Interviewer: A tryptophan in a loop marks this site on the target, an archaeal peptidase S24/S26A/S26B/S26C domain-containing protein. The binder is a nanobody, numbered sequentially rather than by an antibody scheme.

The target reads: MDDHVHVRIRGHSMWPTYTDGQTVTFRLTKDASALTAGSVVLAQHPLKADVKVVKRIRHVEDDGRFFLEGDHPDPLGSEDSHNFGSVKPAAILAVADEDEA

The starting binder reads: QVQLVETGGGLVQPGGSLRLSCTASGFTVRNSVMNWVRQAPGKGLEWLSGILPGGGITSYADSVKGRFTISRDNAKNTLYLQMNSLQPDDTAVYFCARIYVPRGLRRKPTYDYWGQGTQVTVSS

Co-folded model of the target and the binder:
Amino acid sequence: MDDHVHVRIRGHSMWPTYTDGQTVTFRLTKDASALTAGSVVLAQHPLKADVKVVKRIRHVEDDGRFFLEGDHPDPLGSEDSHNFGSVKPAAILAVADEDEA
Amino acid sequence: QVQLVETGGGLVQPGGSLRLSCTASGFTVRNSVMNWVRQAPGKGLEWLSGILPGGGITSYADSVKGRFTISRDNAKNTLYLQMNSLQPDDTAVYFCARIYVPRGLRRKPTYDYWGQGTQVTVSS
């Protein structure tokens, strides 16, 4: 099954869930519309075509878009939906495996 | 009863060094995500550094990387912050804090315990 990607984490926005330089396996997704709050996702940055971000879905908007937020307790320096707004499901590229311990 | 007690703060001249200590009771530092956080006068909280359970992987804010070192002594259940090359804008109350990490991946980690803080003043 070749529907996974290995993502190298850069920066501290997901500390302590992920650390800078950590490699994490994500499952590629073709339809993210069923995702709920709590999922950790790899998403296309909506304003920067060559940038992807790893964030947590904080909540799902009434129109089905996802509000993304980092796990790091200090929000300064984190680029997430506070900066670029909620993202459409089509922007979600992959989802972290919930069974990882 | 969980308790965190910081010590080692004080007045230091620019360029100087201090080592802060945080002694924990009611839980084991080795098994916890431990952090140093500071609050400068009139500012919000600023995360400085953290250390993971077990193997002790460390992380640092860019503002202190290369100058500050987090460590722990598991036998004494104590967390340390070695601060070198201190400058006036490092003046703050310094707190140690524990982050609770929920089981699984579904919930975000959160701070659950804080020390009382120790004042560090960098001044001529």

Designer: Every structure and outcome here is a computed prediction, not a measurement.

Interviewer: Binder G50 grazes target W15, and binder R107 grazes target R56. Could G to F at position 50, with R to E at position 107, boost binding?

Designer: No, predicted binding falls sharply, and no reliable pose emerges. A ring at 50 may crowd W15, but either mutation could be responsible.

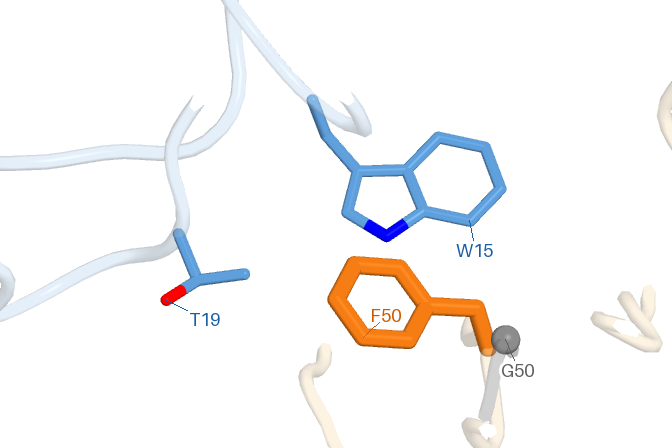
G to F at position 50 near target W15 and T19, with the old side chain gray, the new orange and target residues blue. Throughout, dashed lines are the polar contacts of just the one model drawn; only those that persist from model to model count as bonds in the text.

Interviewer: Binder G104 skims target E100. Does G to R at position 104, with R to G at position 107 beside target R56, impair binding?

Designer: No, it improves predicted binding, and this mutant becomes the baseline. R104 only brushes target A101, and G107 target R58, so their contacts explain little. Removing a positive charge near those target arginines may help.

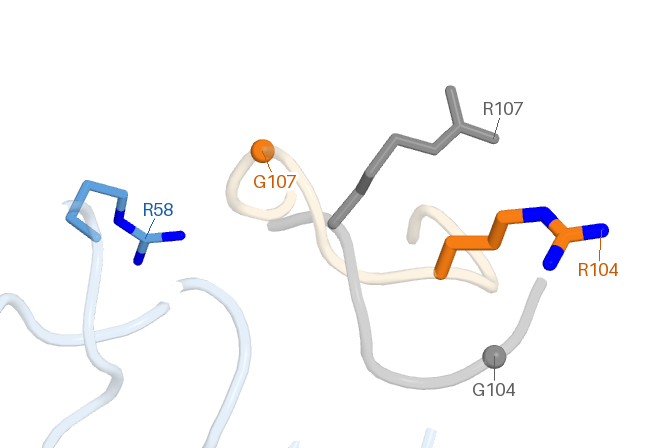
G to R at position 104 and R to G at position 107 near target R58, with the old binder overlaid on the new pose.

Interviewer: Binder L52 rests on target P16, and G107 is near target R58. After L to F at position 52 and G to Y at position 107, is binding tighter or looser?

Designer: Looser, by prediction, so the baseline stands. F52 spreads across target W15, P16 and T19, while Y107 hardly reaches target R56. Binder K108 and Y111 lose hydrogen bonds to target H72 and D74, which may outweigh the added packing.

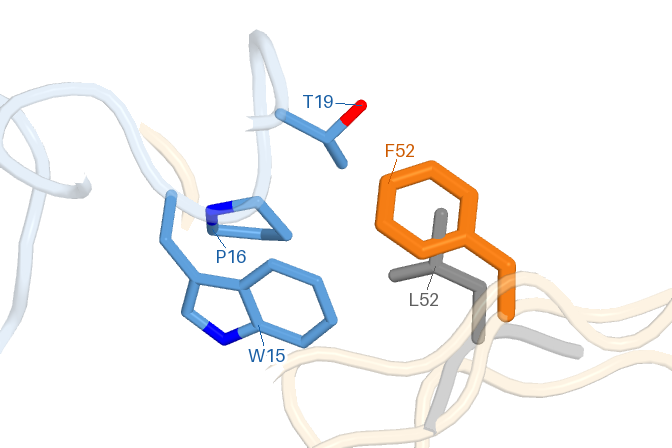
L to F at position 52, with target W15, P16 and T19.

Interviewer: Binder P109 lies against target P16 and D71. Does P to N at position 109, with G to A at position 107 beside target R58, make a weaker binder?

Designer: No, a stronger one in the model, and both mutations join the baseline. A107's backbone hydrogen-bonds to target R58, while N109 bonds to target D71's backbone and leans on P73. Either new bond could help anchor CDR3.

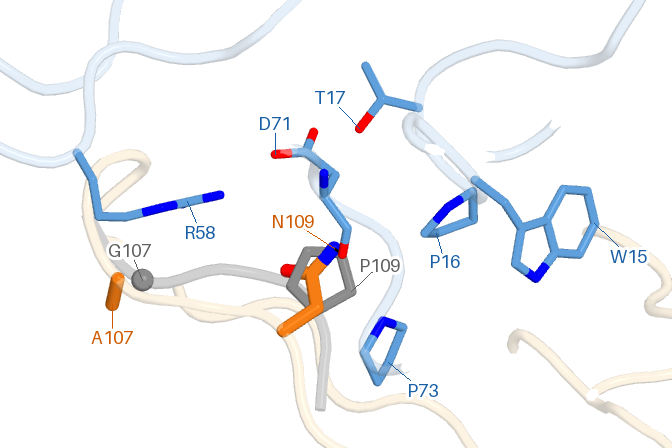
P to N at position 109 and G to A at position 107, with target P16, R58, D71 and P73.

Interviewer: Binder S59, in CDR2, sits against target W15. Could S to H at position 59 strengthen binding?

Designer: No, it is expected to reduce binding greatly. The histidine meets target H12, W15 and H72, but the pose shifts, and binder N35 and Y60 lose their hydrogen bonds to W15 and H12. The ring seems to fit only by displacing the binder.

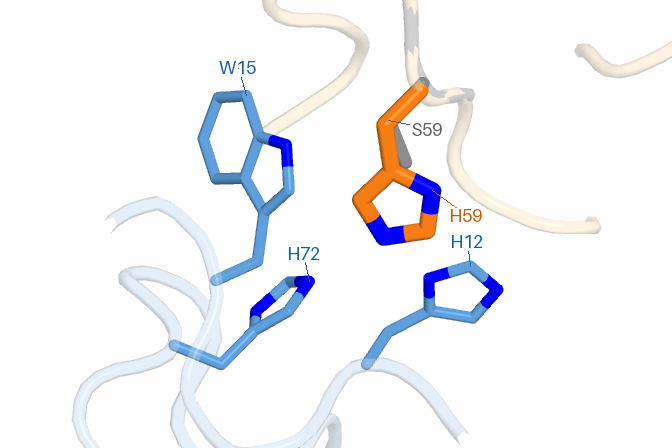
S to H at position 59 near target H12, W15 and H72, with the old binder overlaid on the new pose.

Interviewer: Binder L105 touches target G38 and bonds through its backbone to R58; binder K108 forms a salt bridge with target E69. Do L to R at position 105 and K to R at position 108 impair binding?

Designer: No, predicted binding stays about level, so the baseline is kept. R105 gains a salt bridge with target D71 but approaches positive R56, and R108 pairs with target E69 and D80. Extra salt bridges bring no evident net gain.

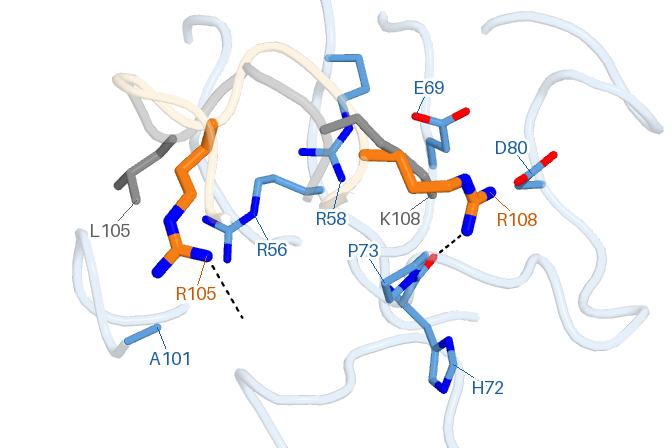
L to R at position 105 and K to R at position 108, with target R56, R58, E69 and D80.

Interviewer: Binder I99 contacts target P16 and P73, and S59 contacts target W15. After S to W at position 59 and I to V at position 99, does the binder hold more or less avidly?

Designer: Far less, the model suggests, with no dependable pose. Given the histidine result, I suspect crowding at 59, though the shorter valine may contribute.

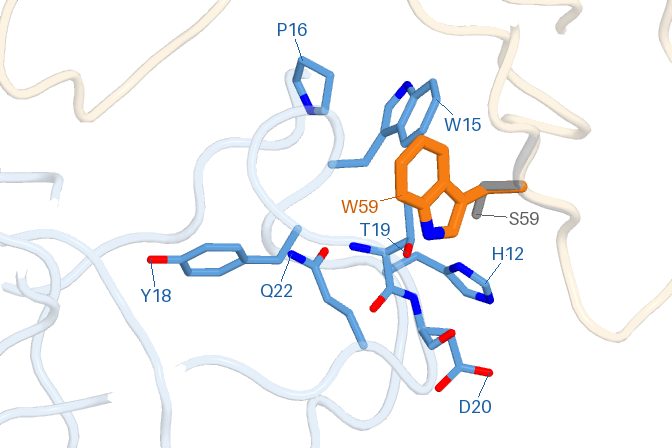
S to W at position 59, placed on the earlier pose near target H12, W15 and P16.

Interviewer: Binder V101 and T110 only skim target P16 and P73, respectively. Do V to L at position 101 and T to V at position 110 weaken the binder?

Designer: Yes, it is predicted to be weaker. L101 now presses on P16 and V110 stays peripheral, while binder N109 loses its packing against P73. The more hydrophobic pair may disturb how CDR3 sits.

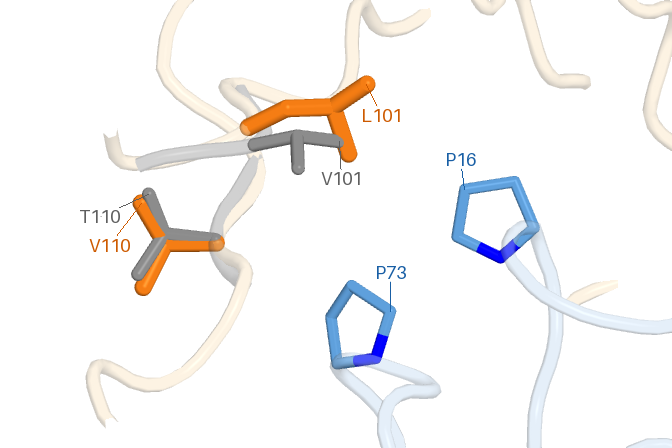
V to L at position 101 and T to V at position 110, with target P16 and P73.

Interviewer: Binder A107 and N109 hydrogen-bond to target R58 and D71. Could A to R at position 107 and N to P at position 109, restoring the starting residues, boost binding?

Designer: No, computed binding drops. The pose moves and both bonds disappear, leaving R107 grazing target R56 and P109 against target P16 and D71. Proline cannot donate a hydrogen bond, and arginine may be repelled here.

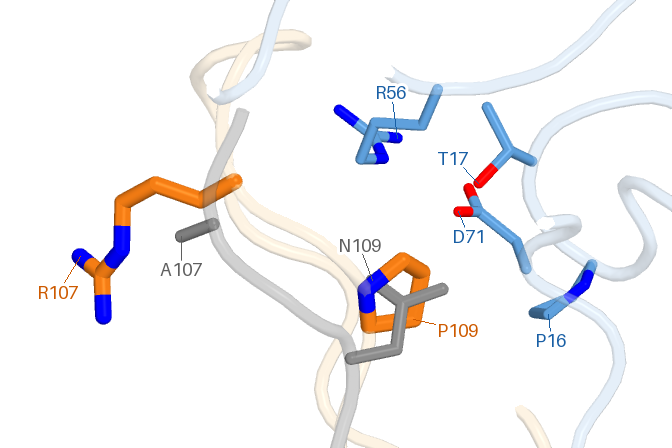
A to R at position 107 and N to P at position 109 near target P16, R56 and D71, with the old binder overlaid on the new pose.

Interviewer: Does S to R at position 59, replacing the serine against target W15, impair binding?

Designer: Yes, severely in the prediction, which settles on no clear pose. Even a flexible side chain may be too long here.

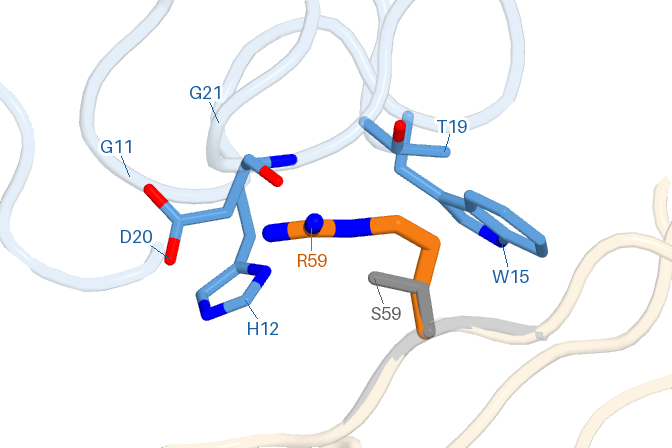
S to R at position 59, placed on the earlier pose near target H12, W15 and D20.

Interviewer: Binder L105 still rests on target G38. After L to R at position 105 alone, is binding more or less avid?

Designer: More avid, by prediction, making this the baseline. R105 keeps the backbone bond to target R58 and lies along target R56. That packing may outweigh the like charges, though the contacts leave the gain uncertainly explained. It also suggests that arginine at 108 cancels the benefit in the earlier pair.

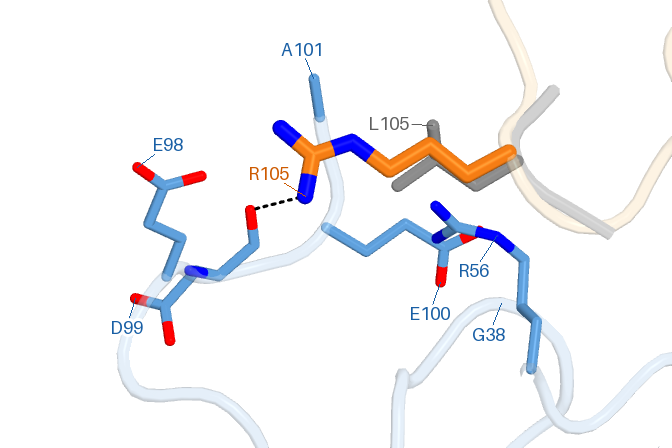
L to R at position 105, with target G38, R56 and E98 through A101.

Interviewer: Binder I51 scarcely meets target W15. Does I to M at position 51 make a weaker binder?

Designer: No, modelled binding is essentially unchanged, and the baseline keeps isoleucine. Methionine makes equally little contact, which probably explains the tolerance.

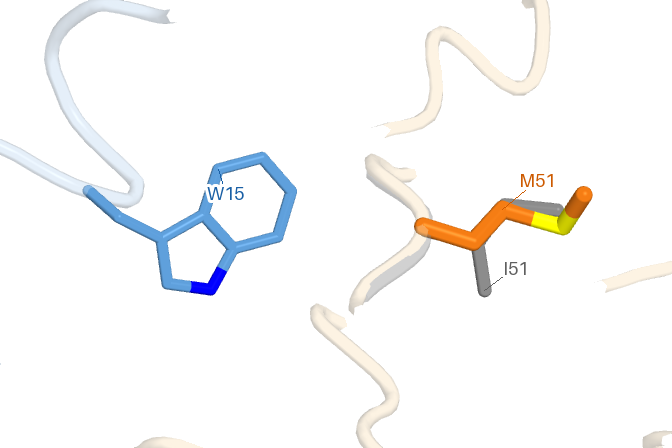
I to M at position 51, with target W15.

Interviewer: Binder G50 and S59 both border target W15. Could G to L at position 50 and S to D at position 59 improve binding?

Designer: No, expected binding drops steeply, without a trustworthy pose. Leucine may crowd the tryptophan, and burying aspartate's charge could be costly, but this mutant cannot separate the two.

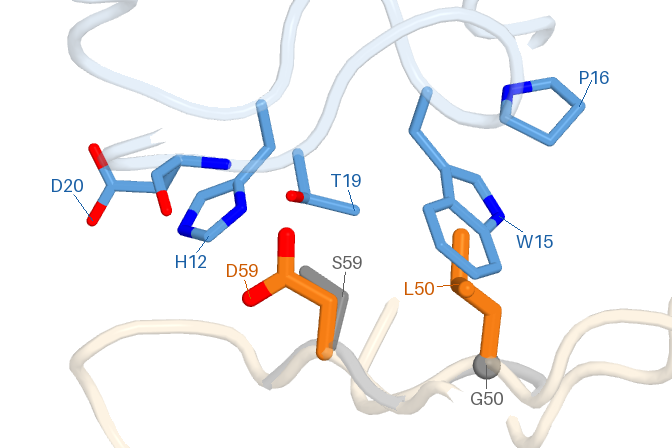
G to L at position 50 and S to D at position 59, placed on the earlier pose near target H12, W15 and D20.

Interviewer: Binder Y111 covers target P73 and D74 and hydrogen-bonds to D74. Does Y to T at position 111, with I to M at position 51 near target W15, impair binding?

Designer: Yes, predicted binding suffers greatly. T111 hardly reaches either partner, and M51 stays marginal. Since methionine alone is neutral, losing the tyrosine's ring and hydrogen bond is the likely cause.

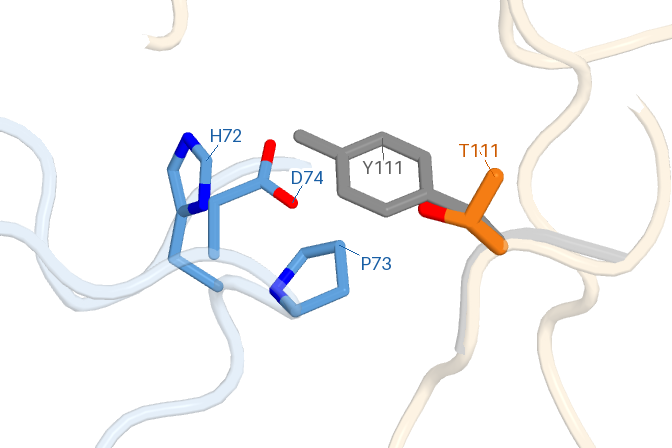
Y to T at position 111, with target H72, P73 and D74.

Interviewer: Binder R105 lies along target R56, and Y111 against target P73 and D74. After R to K at position 105 and Y to N at position 111, is binding tighter or looser?

Designer: Looser, in the model. K105 touches target G38 and R56 and keeps the backbone bond to R58, whereas N111 barely reaches the tyrosine's partners. That points toward 111, without isolating it.

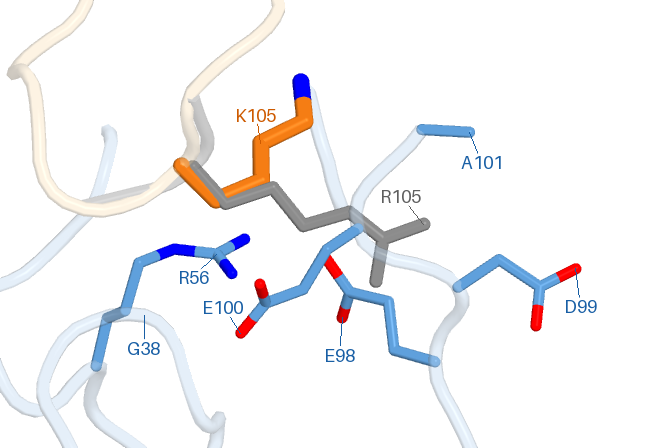
R to K at position 105, with target G38, R56 and E98 through A101.

Interviewer: Does S to F at position 59, where serine meets target W15, weaken the binder?

Designer: Yes, it is predicted to be far weaker. F59 contacts target H12 and W15, but the pose shifts, binder N35 loses its bond to W15, and binder L52 leaves target P16. Bulk again seems the problem.

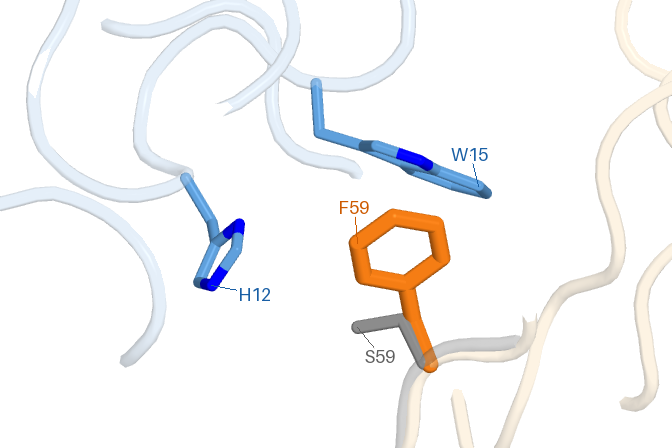
S to F at position 59 near target H12 and W15, with the old binder overlaid on the new pose.

Interviewer: Which design comes out best overall?

Designer: The current baseline, with R104, R105, A107 and N109, all in CDR3. It is predicted to bind far better than the start, with a confidently modelled interface.

Its sequence is: QVQLVETGGGLVQPGGSLRLSCTASGFTVRNSVMNWVRQAPGKGLEWLSGILPGGGITSYADSVKGRFTISRDNAKNTLYLQMNSLQPDDTAVYFCARIYVPRRRRAKNTYDYWGQGTQVTVSS

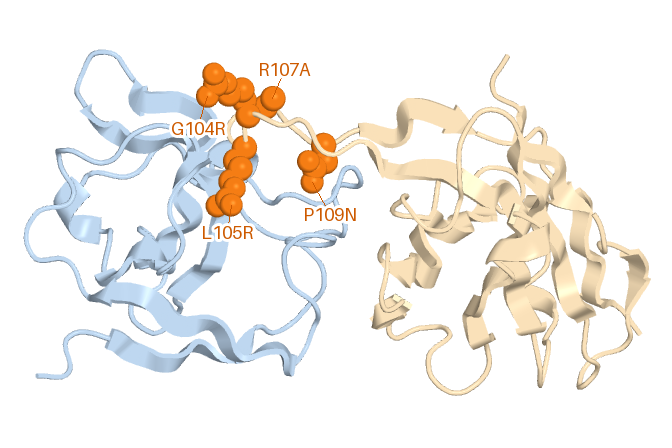
The final complex, with the target pale blue, the binder pale orange and side chains that differ from the start as orange spheres.

Interviewer: So what does this target want from a binder?

Designer: The predictions favor surrounding target W15 and P16 with binder V33, W47, L52 and I99, plus a hydrogen bond from N35. They favor small, neutral serine at 59, since every mutant with a bulkier or charged residue there fares far worse. Glycine at 50 looks prudent, though its replacements only come paired with other mutations.

In CDR3, they favor arginine at 105, a small residue at 107, and backbone hydrogen bonds from 105 through 107 to target R58. Lysine at 108 pairs with target E69, asparagine at 109 bonds to target D71's backbone, and tyrosine at 111 reaches target P73 and D74. They disfavor shortening that tyrosine, or adding contacts at the expense of existing hydrogen bonds.